# Helical minibinder contacts on the Rae1 protein homolog

An arginine on a loop of the target, the Rae1 protein homolog from Euteleostomi, faced a row of acidic side chains on helix 3 of a 91-residue minibinder. That helix continued across the target's strands, while helix 1 reached a tyrosine-bearing loop.

Target sequence: MHTGPVLDVCWSDDGSKVFTASCDKTTKMWDLNSNQTIQIAQHEDPIRTIHWIKAPNYSCVMTDSLDKTLKFWDTSSPNPMMTSRVNLL

Starting binder: PSRFEIYRIQIPILLDILDAAIEALNERIKKEKDDKKDVKIYKKYKKLAKKYKKELKEMYNGGSDDYTDEEREEVMDDSMLLIYNVPTKLR

This is the structural model for those sequences.
Amino acid sequence: MHTGPVLDVCWSDDGSKVFTASCDKTTKMWDLNSNQTIQIAQHEDPIRTIHWIKAPNYSCVMTDSLDKTLKFWDTSSPNPMMTSRVNLL
Amino acid sequence: PSRFEIYRIQIPILLDILDAAIEALNERIKKEKDDKKDVKIYKKYKKLAKKYKKELKEMYNGGSDDYTDEEREEVMDDSMLLIYNVPTKLR
């Protein structure tokens, strides 16, 4: 459960998972099949946008934050797969 | 862990996503061929995606001696930013 407003939401491509981006600086994943909710992302500032990315061999969640980073997350790991240093604004 | 070992993990992921981006852009170009503004933008992003793929492959295959540490980080960052900015549905 988020302690701040949700700013964006996305779904996995198969519709089984919902991802929320919040002013509380986190993303949570709601797995509809298990009815479990877990935190999968953390930024230093509010997360503004969230996207599910499906490629032939990899799937990930991409988060854009007011901390001026873009991060890519494997839903099974607490650390980002990669982080951009580039100011998105 | 060395920066090289980190790139060995990250580059295949970026290449896979860039391939998906190029395919999505190709489909958009095909569908919207009569809208010159949109097609021009899609072709620009496709050209950039191909450029970054080439640079990522060079870094991955041991051609990285031509790159400084900062140049390698810039290619990684530019690739991620391109993925964010692509005006089509990767997602």

All structures were modeled, and every verdict on binding is a prediction drawn from them, not a measurement. Each mutant was compared with the parent, the best design up to that point. Residues belong to the binder unless marked as the target's.

## The tyrosine and arginine loops

D16M+E70D+E74K replaced D16, which hydrogen-bonded to target N57 and the backbone of target N57 and Y58, along with E70, salt-bridged to target R85, and E74, which grazed it. The mutant came out far behind in the prediction, with no reliable placement. Methionine cannot reproduce aspartate's hydrogen bonds, one plausible cause.

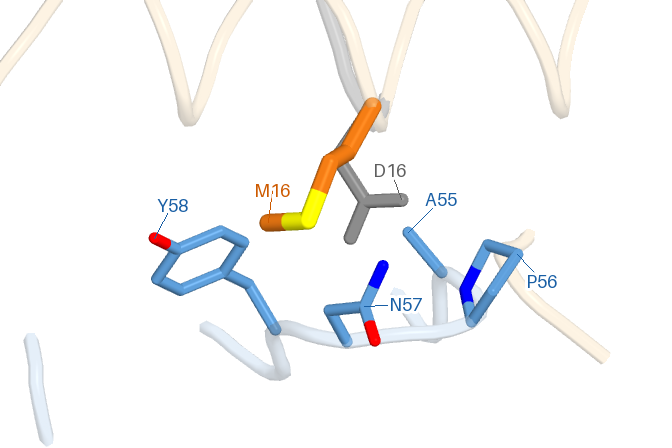
D16M laid onto the parent's pose near target A55, P56, N57 and Y58, with the old side chain gray, the new orange and the target blue. Here and below, any dashes link polar atoms that lie close in one sampled model; a bond that most other predictions lack is treated as absent in the text.

E74K+M80I+L81Y altered M80, which lay against target F72, M82, T83 and S84, and the marginal contacts E74 and L81. By the model, binding became far less likely. No dependable pose emerged; branched isoleucine or bulky tyrosine may have fitted poorly.

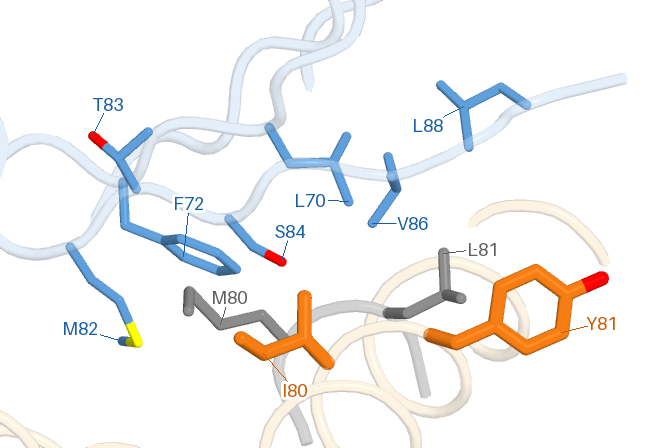
M80I and L81Y with target L70, F72, M82, V86 and L88.

P12D+P87A replaced P12, which brushed target Y58, and P87, which had no lasting contact. This mutant came out far ahead in the prediction and became the parent. D12 hydrogen-bonded to target Y58, A87 met target H51, and I17 reached target F72. R91 gained a salt bridge to target D8 and a hydrogen bond to the target I50 backbone. Removing prolines probably also regularized both helices, though neither swap was tested alone.

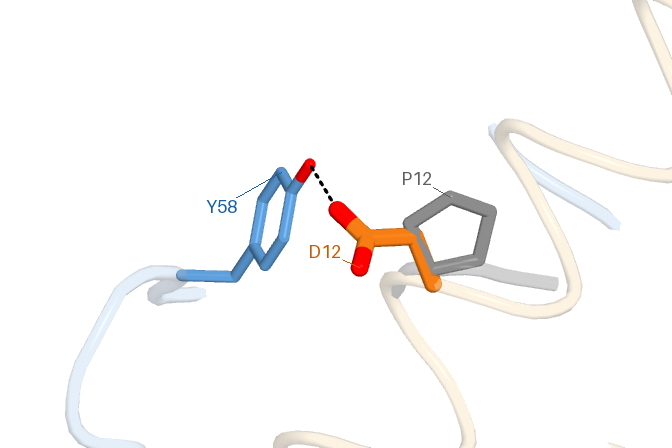
P12D beside target Y58.

D34G+E74D changed residues with no steady hold on the target. The prediction was essentially unchanged, and the parent stayed. D74 formed a salt bridge with target R85, perhaps redundant among the neighboring acids.

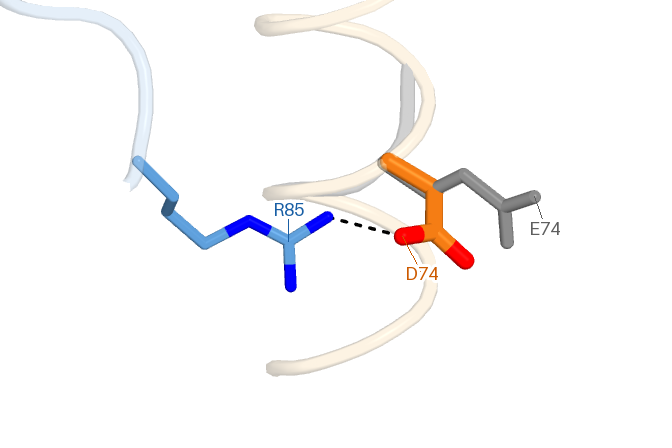
E74D beside target R85.

## The hydrophobic center and its borders

D16I+E73Q+M80T involved the loop-binding aspartate, the central methionine and E73, which leaned on target R85. The swaps were predicted to destabilize the complex. I16 kept only target Y58, Q73 disengaged, and T80 hydrogen-bonded to target S84 but left target M82 and T83. The new bond apparently could not offset the losses.

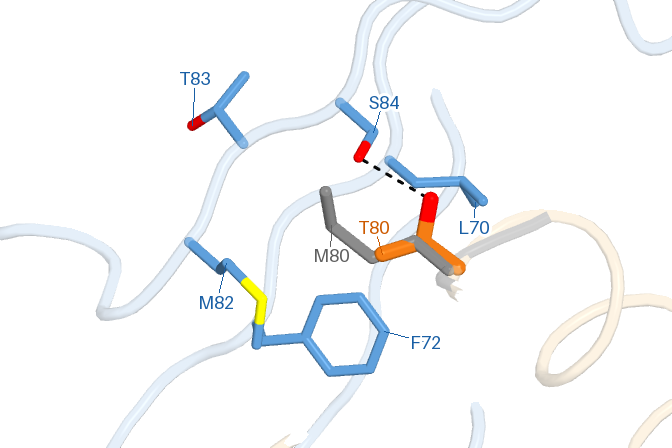
M80T with target F72, M82, T83 and S84.

D16M+I17F+E73R again changed D16 and E73, and enlarged I17, which touched target I53 and F72. The mutant fell behind in the prediction. F17 additionally reached target A55, Y58 and C60, but the loop hydrogen bonds of D16 and D12 vanished, suggesting that extra packing was no substitute.

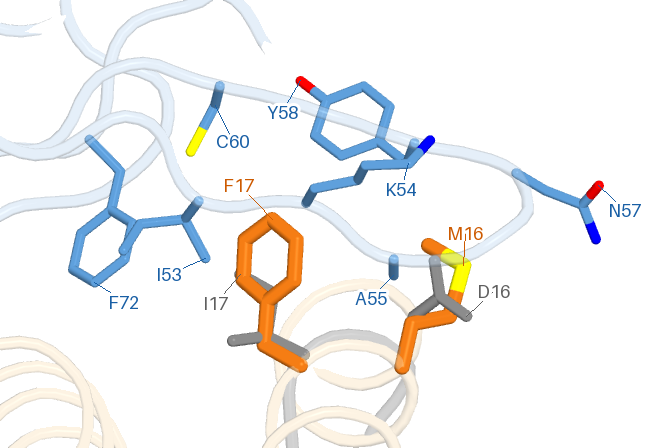
I17F and D16M with target I53, A55, N57, Y58, C60 and F72.

M80F+R91Y put aromatics in place of the central methionine and the terminal arginine, which held target D8, I50 and H51. The model made this mutant far less likely to bind. F80 retained most of methionine's neighbors, whereas Y91 held nothing, so the lost terminal anchor probably contributed. Q10 also lost its hydrogen bond to the target M81 backbone.

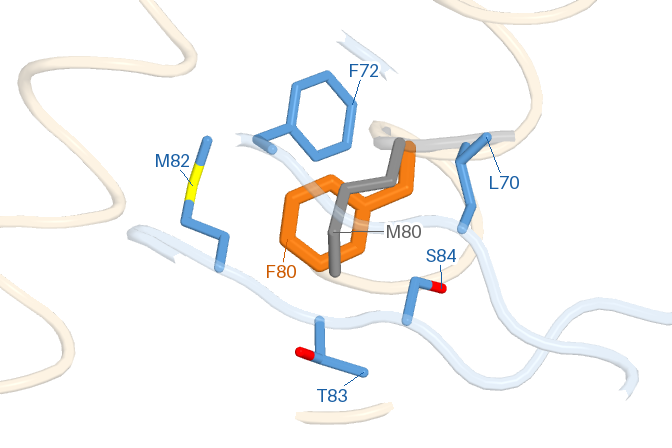
M80F with target L70, F72, M82 and S84.

I13M+D77N changed I13, nestled against target Y58, M81 and M82, and D77, which contacted target R85 and V86. It came out level in the prediction and was not kept. M13 added target C60, and N77 preserved the hydrogen bond to the target R85 backbone, which seemingly needed no charge.

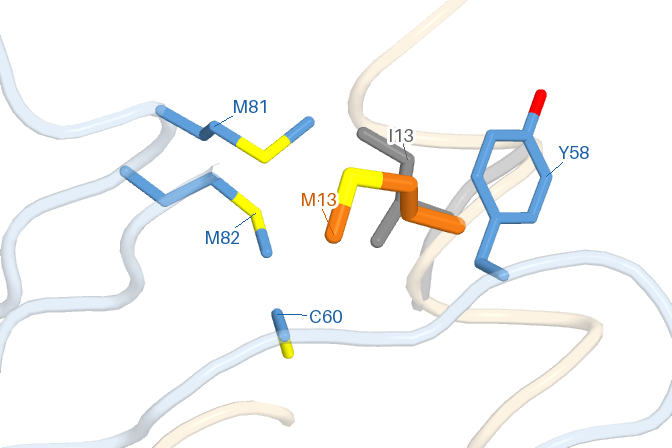
I13M with target Y58, C60, M81 and M82.

D16F+I17W+M80N replaced the loop-binding aspartate and hydrophobic neighbors of target F72. A large destabilization was predicted, and the binder's position was uncertain. Large rings may have crowded the loop, while asparagine likely suited the nonpolar center poorly.

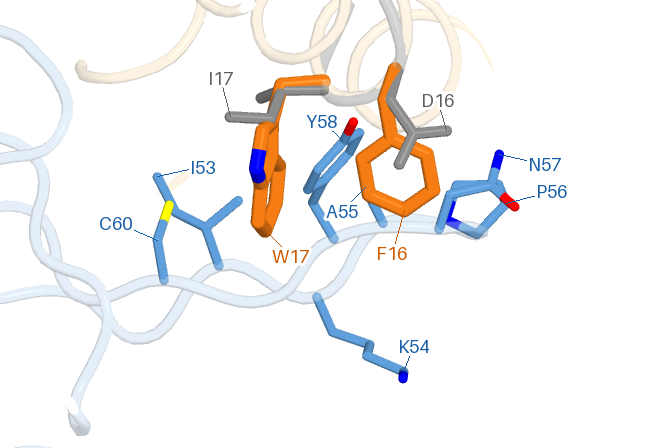
D16F and I17W laid onto the parent's pose near target I53, A55, N57 and Y58.

D16L+L81K+A87P changed D16 at the loop, L81 at the fringe of target L70, V86 and L88, and A87 on target H51. The mutant trailed far behind in the prediction and had no trustworthy pose. Lost hydrogen bonds, a charge near nonpolar residues and the restored proline were all possible causes.

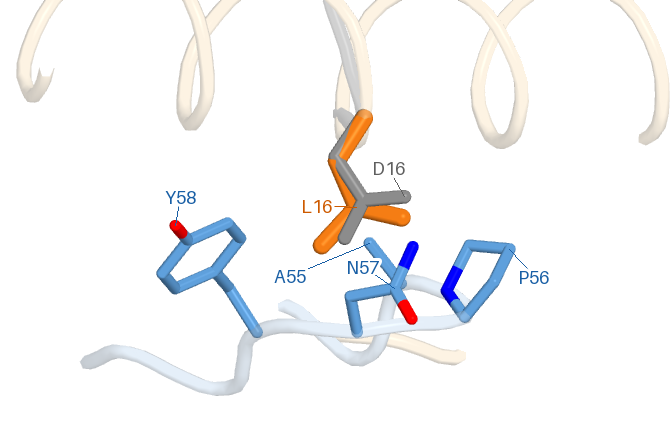
D16L laid onto the parent's pose near target A55, P56, N57 and Y58.

D16E+I17V+E73T lengthened the loop-binding acid and shortened the side chains touching target F72 and R85. Binding was less likely, by the model. E16 still bonded to target N57 but not to the target Y58 backbone, V17 lost target F72, and T73 disengaged. Side-chain reach appeared to matter even where the chemistry was conserved.

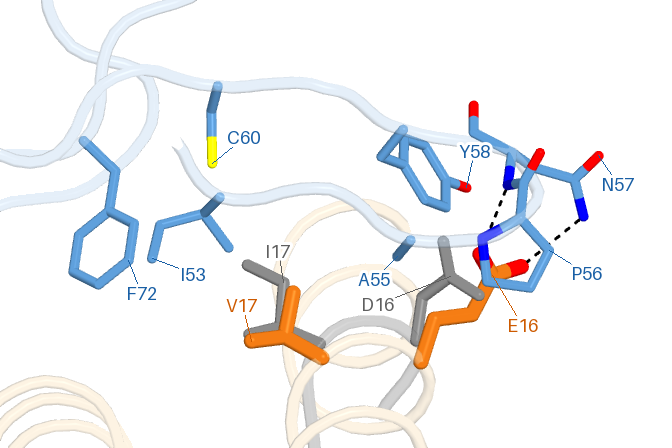
D16E and I17V with target I53, N57, Y58 and F72.

I17N+D77Q made the neighbor of target I53 and F72 polar and extended the residue bonded to the target R85 backbone. The pair was predicted to destabilize the complex greatly, leaving no convincing pose. Asparagine probably matched the nonpolar patch badly, and glutamine may have overshot the backbone.

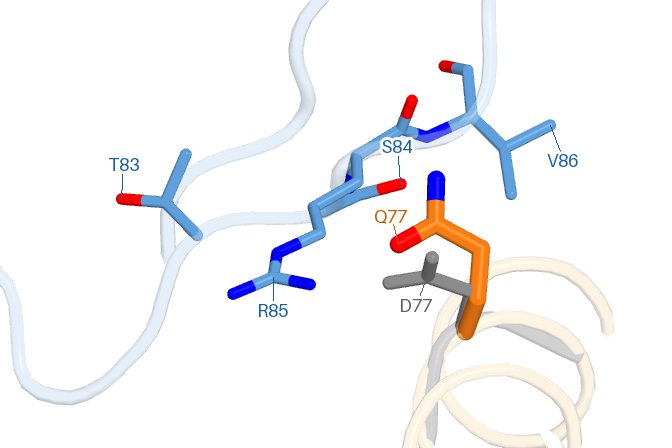
D77Q laid onto the parent's pose near target T83, S84, R85 and V86.

## The flanks of the interface

M76I+S79A+L81I changed M76 and S79, which lacked steady contacts, and L81, which skimmed target L70, V86 and L88. The swaps were predicted to stabilize the complex, and all were carried into a new parent. I81 settled against target V86 and L88, while I76 and A79 made no lasting contact. Closer packing or alanine's preference for helices could explain the gain.

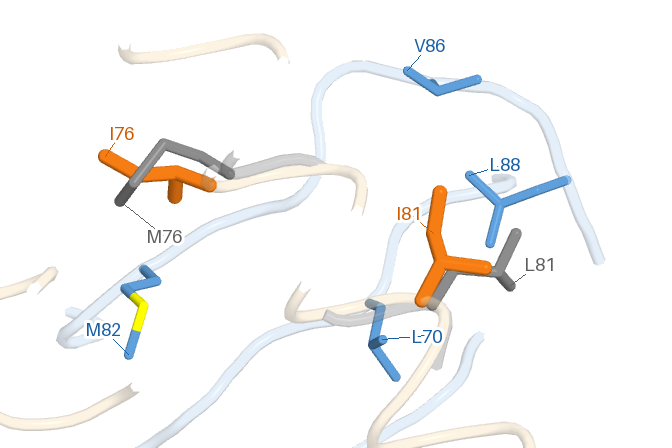
L81I and M76I with target L70, M82, V86 and L88.

Q10Y+D16G replaced Q10, bonded to the target M81 backbone, and removed the loop-binding side chain. This mutant came out behind in the prediction. Y10 bonded to the target T83 backbone instead, but G16 hardly reached the loop, and D12 and A20 lost their contacts there. A looser grip on the loop was the likely cost.

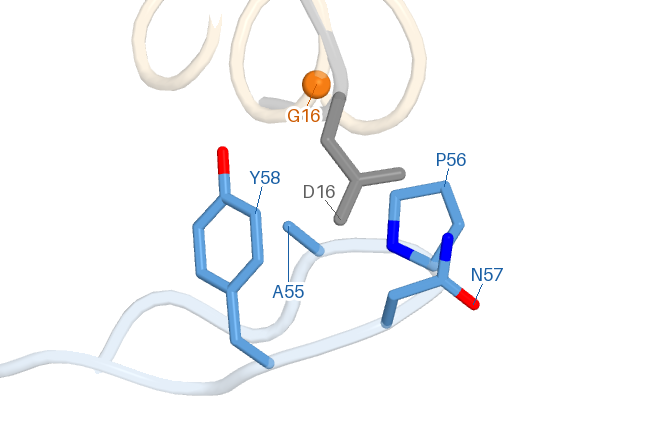
D16G with target A55, P56, N57 and Y58.

D16K+I81L+R91I reversed the charge facing the tyrosine loop and altered the contacts with target V86, L88 and D8. The model judged binding far less likely. K16 and L81 only grazed the target and I91 let go, which suggested that several separate anchors had weakened together.

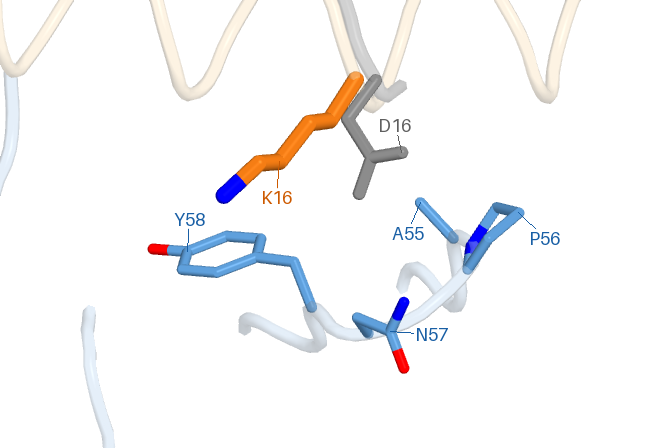
D16K with target A55, P56, N57 and Y58.

M80F+R91I replaced the methionine on target F72 and the arginine paired with target D8. It finished far behind in the prediction, without a well-defined pose. Isoleucine cannot form the salt bridge, but M80F never appeared without an R91 swap, so its own effect remained unknown.

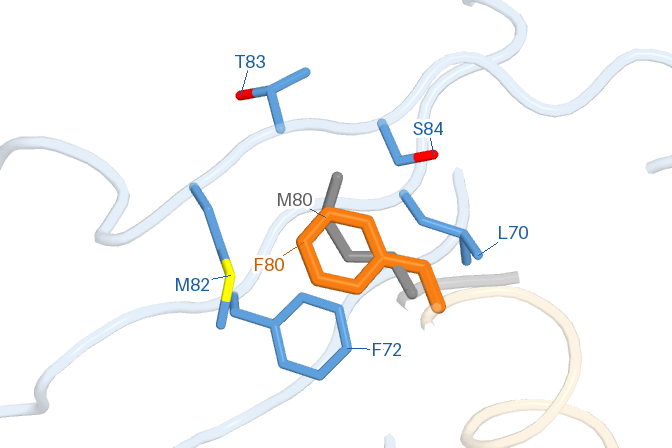
M80F with target F72, M82, T83 and S84.

## The face of helix 3

Q10M+E70A+Y84W changed the partners of the target M81 backbone and target R85, plus Y84, which covered target M62 and L70 and hydrogen-bonded to target D64. Destabilization was predicted. W84 kept the packing and bonded to target T49 instead, M10 lost the backbone bond, and neither A70 nor E73 paired with target R85. These polar losses probably outweighed the gains.

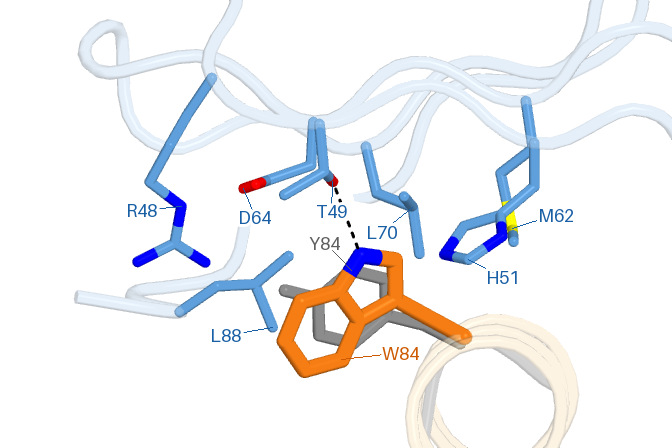
Y84W with target T49, M62, D64 and L70.

E73Q+I76M neutralized an acid salt-bridged to target R85 and restored methionine at a position without steady contact. The prediction hardly moved, and the parent was retained. Q73 bonded to the target T83 backbone, perhaps offsetting lost contacts with target R85. The result hinted that I76 mattered little.

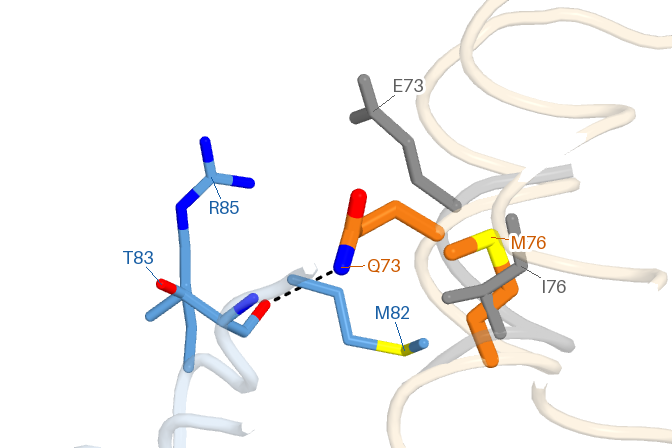
E73Q and I76M with target M82, T83 and R85.

E70R+I83V+A87N changed residues touching target R85, F72 and H51, respectively. By the model, the mutant was about as likely to bind as the parent, and it was not adopted. V83 kept target F72 and N87 added target M62, while positions 70 and 73 lost their salt bridges, which were apparently dispensable here.

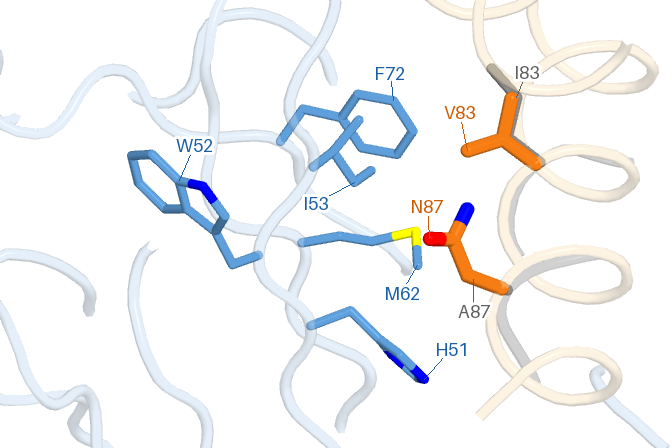
A87N and I83V with target H51, I53, M62 and F72.

## The whole interface

The best design carried P12D+M76I+S79A+L81I+P87A. It came out far ahead of the start in the prediction, with a confidently modeled interface.

Final binder: PSRFEIYRIQIDILLDILDAAIEALNERIKKEKDDKKDVKIYKKYKKLAKKYKKELKEMYNGGSDDYTDEEREEVIDDAMILIYNVATKLR

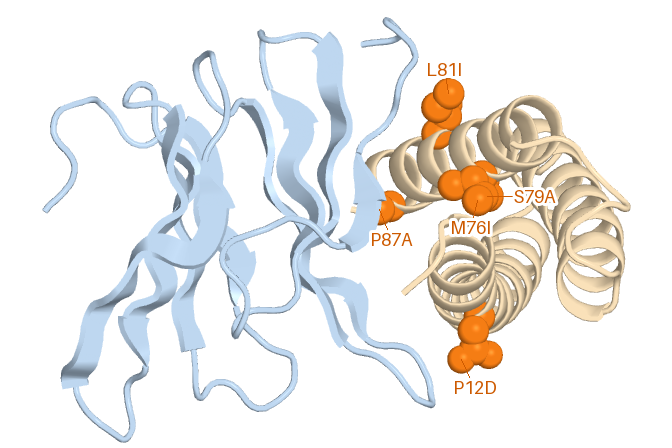
The final complex, with the target pale blue, the binder pale orange and side chains that differ from the start as orange spheres.

On helix 1, the predictions favored aspartate at position 16, bonding to target N57 and Y58, supported by D12 and by Q10 on the target M81 backbone. Every mutant lacking D16 fell behind, even with glutamate, although each carried other swaps. In the center, they favored nonpolar side chains at 13, 17 and 83 and methionine at 80, covering target I53, F72 and M82. Further along helix 3, the preferred design placed isoleucine at 81 against target V86 and L88 and tyrosine at 84 beside target D64, followed by a terminal arginine at 91 reaching target D8.

Near target R85, the predictions accepted a short hydrogen-bonding residue at 77, aspartate or asparagine, and tolerated some changes to the outer acids. They disfavored combinations that put proline at helical positions 12 or 87, made 17 or 80 polar, or removed D16 or R91.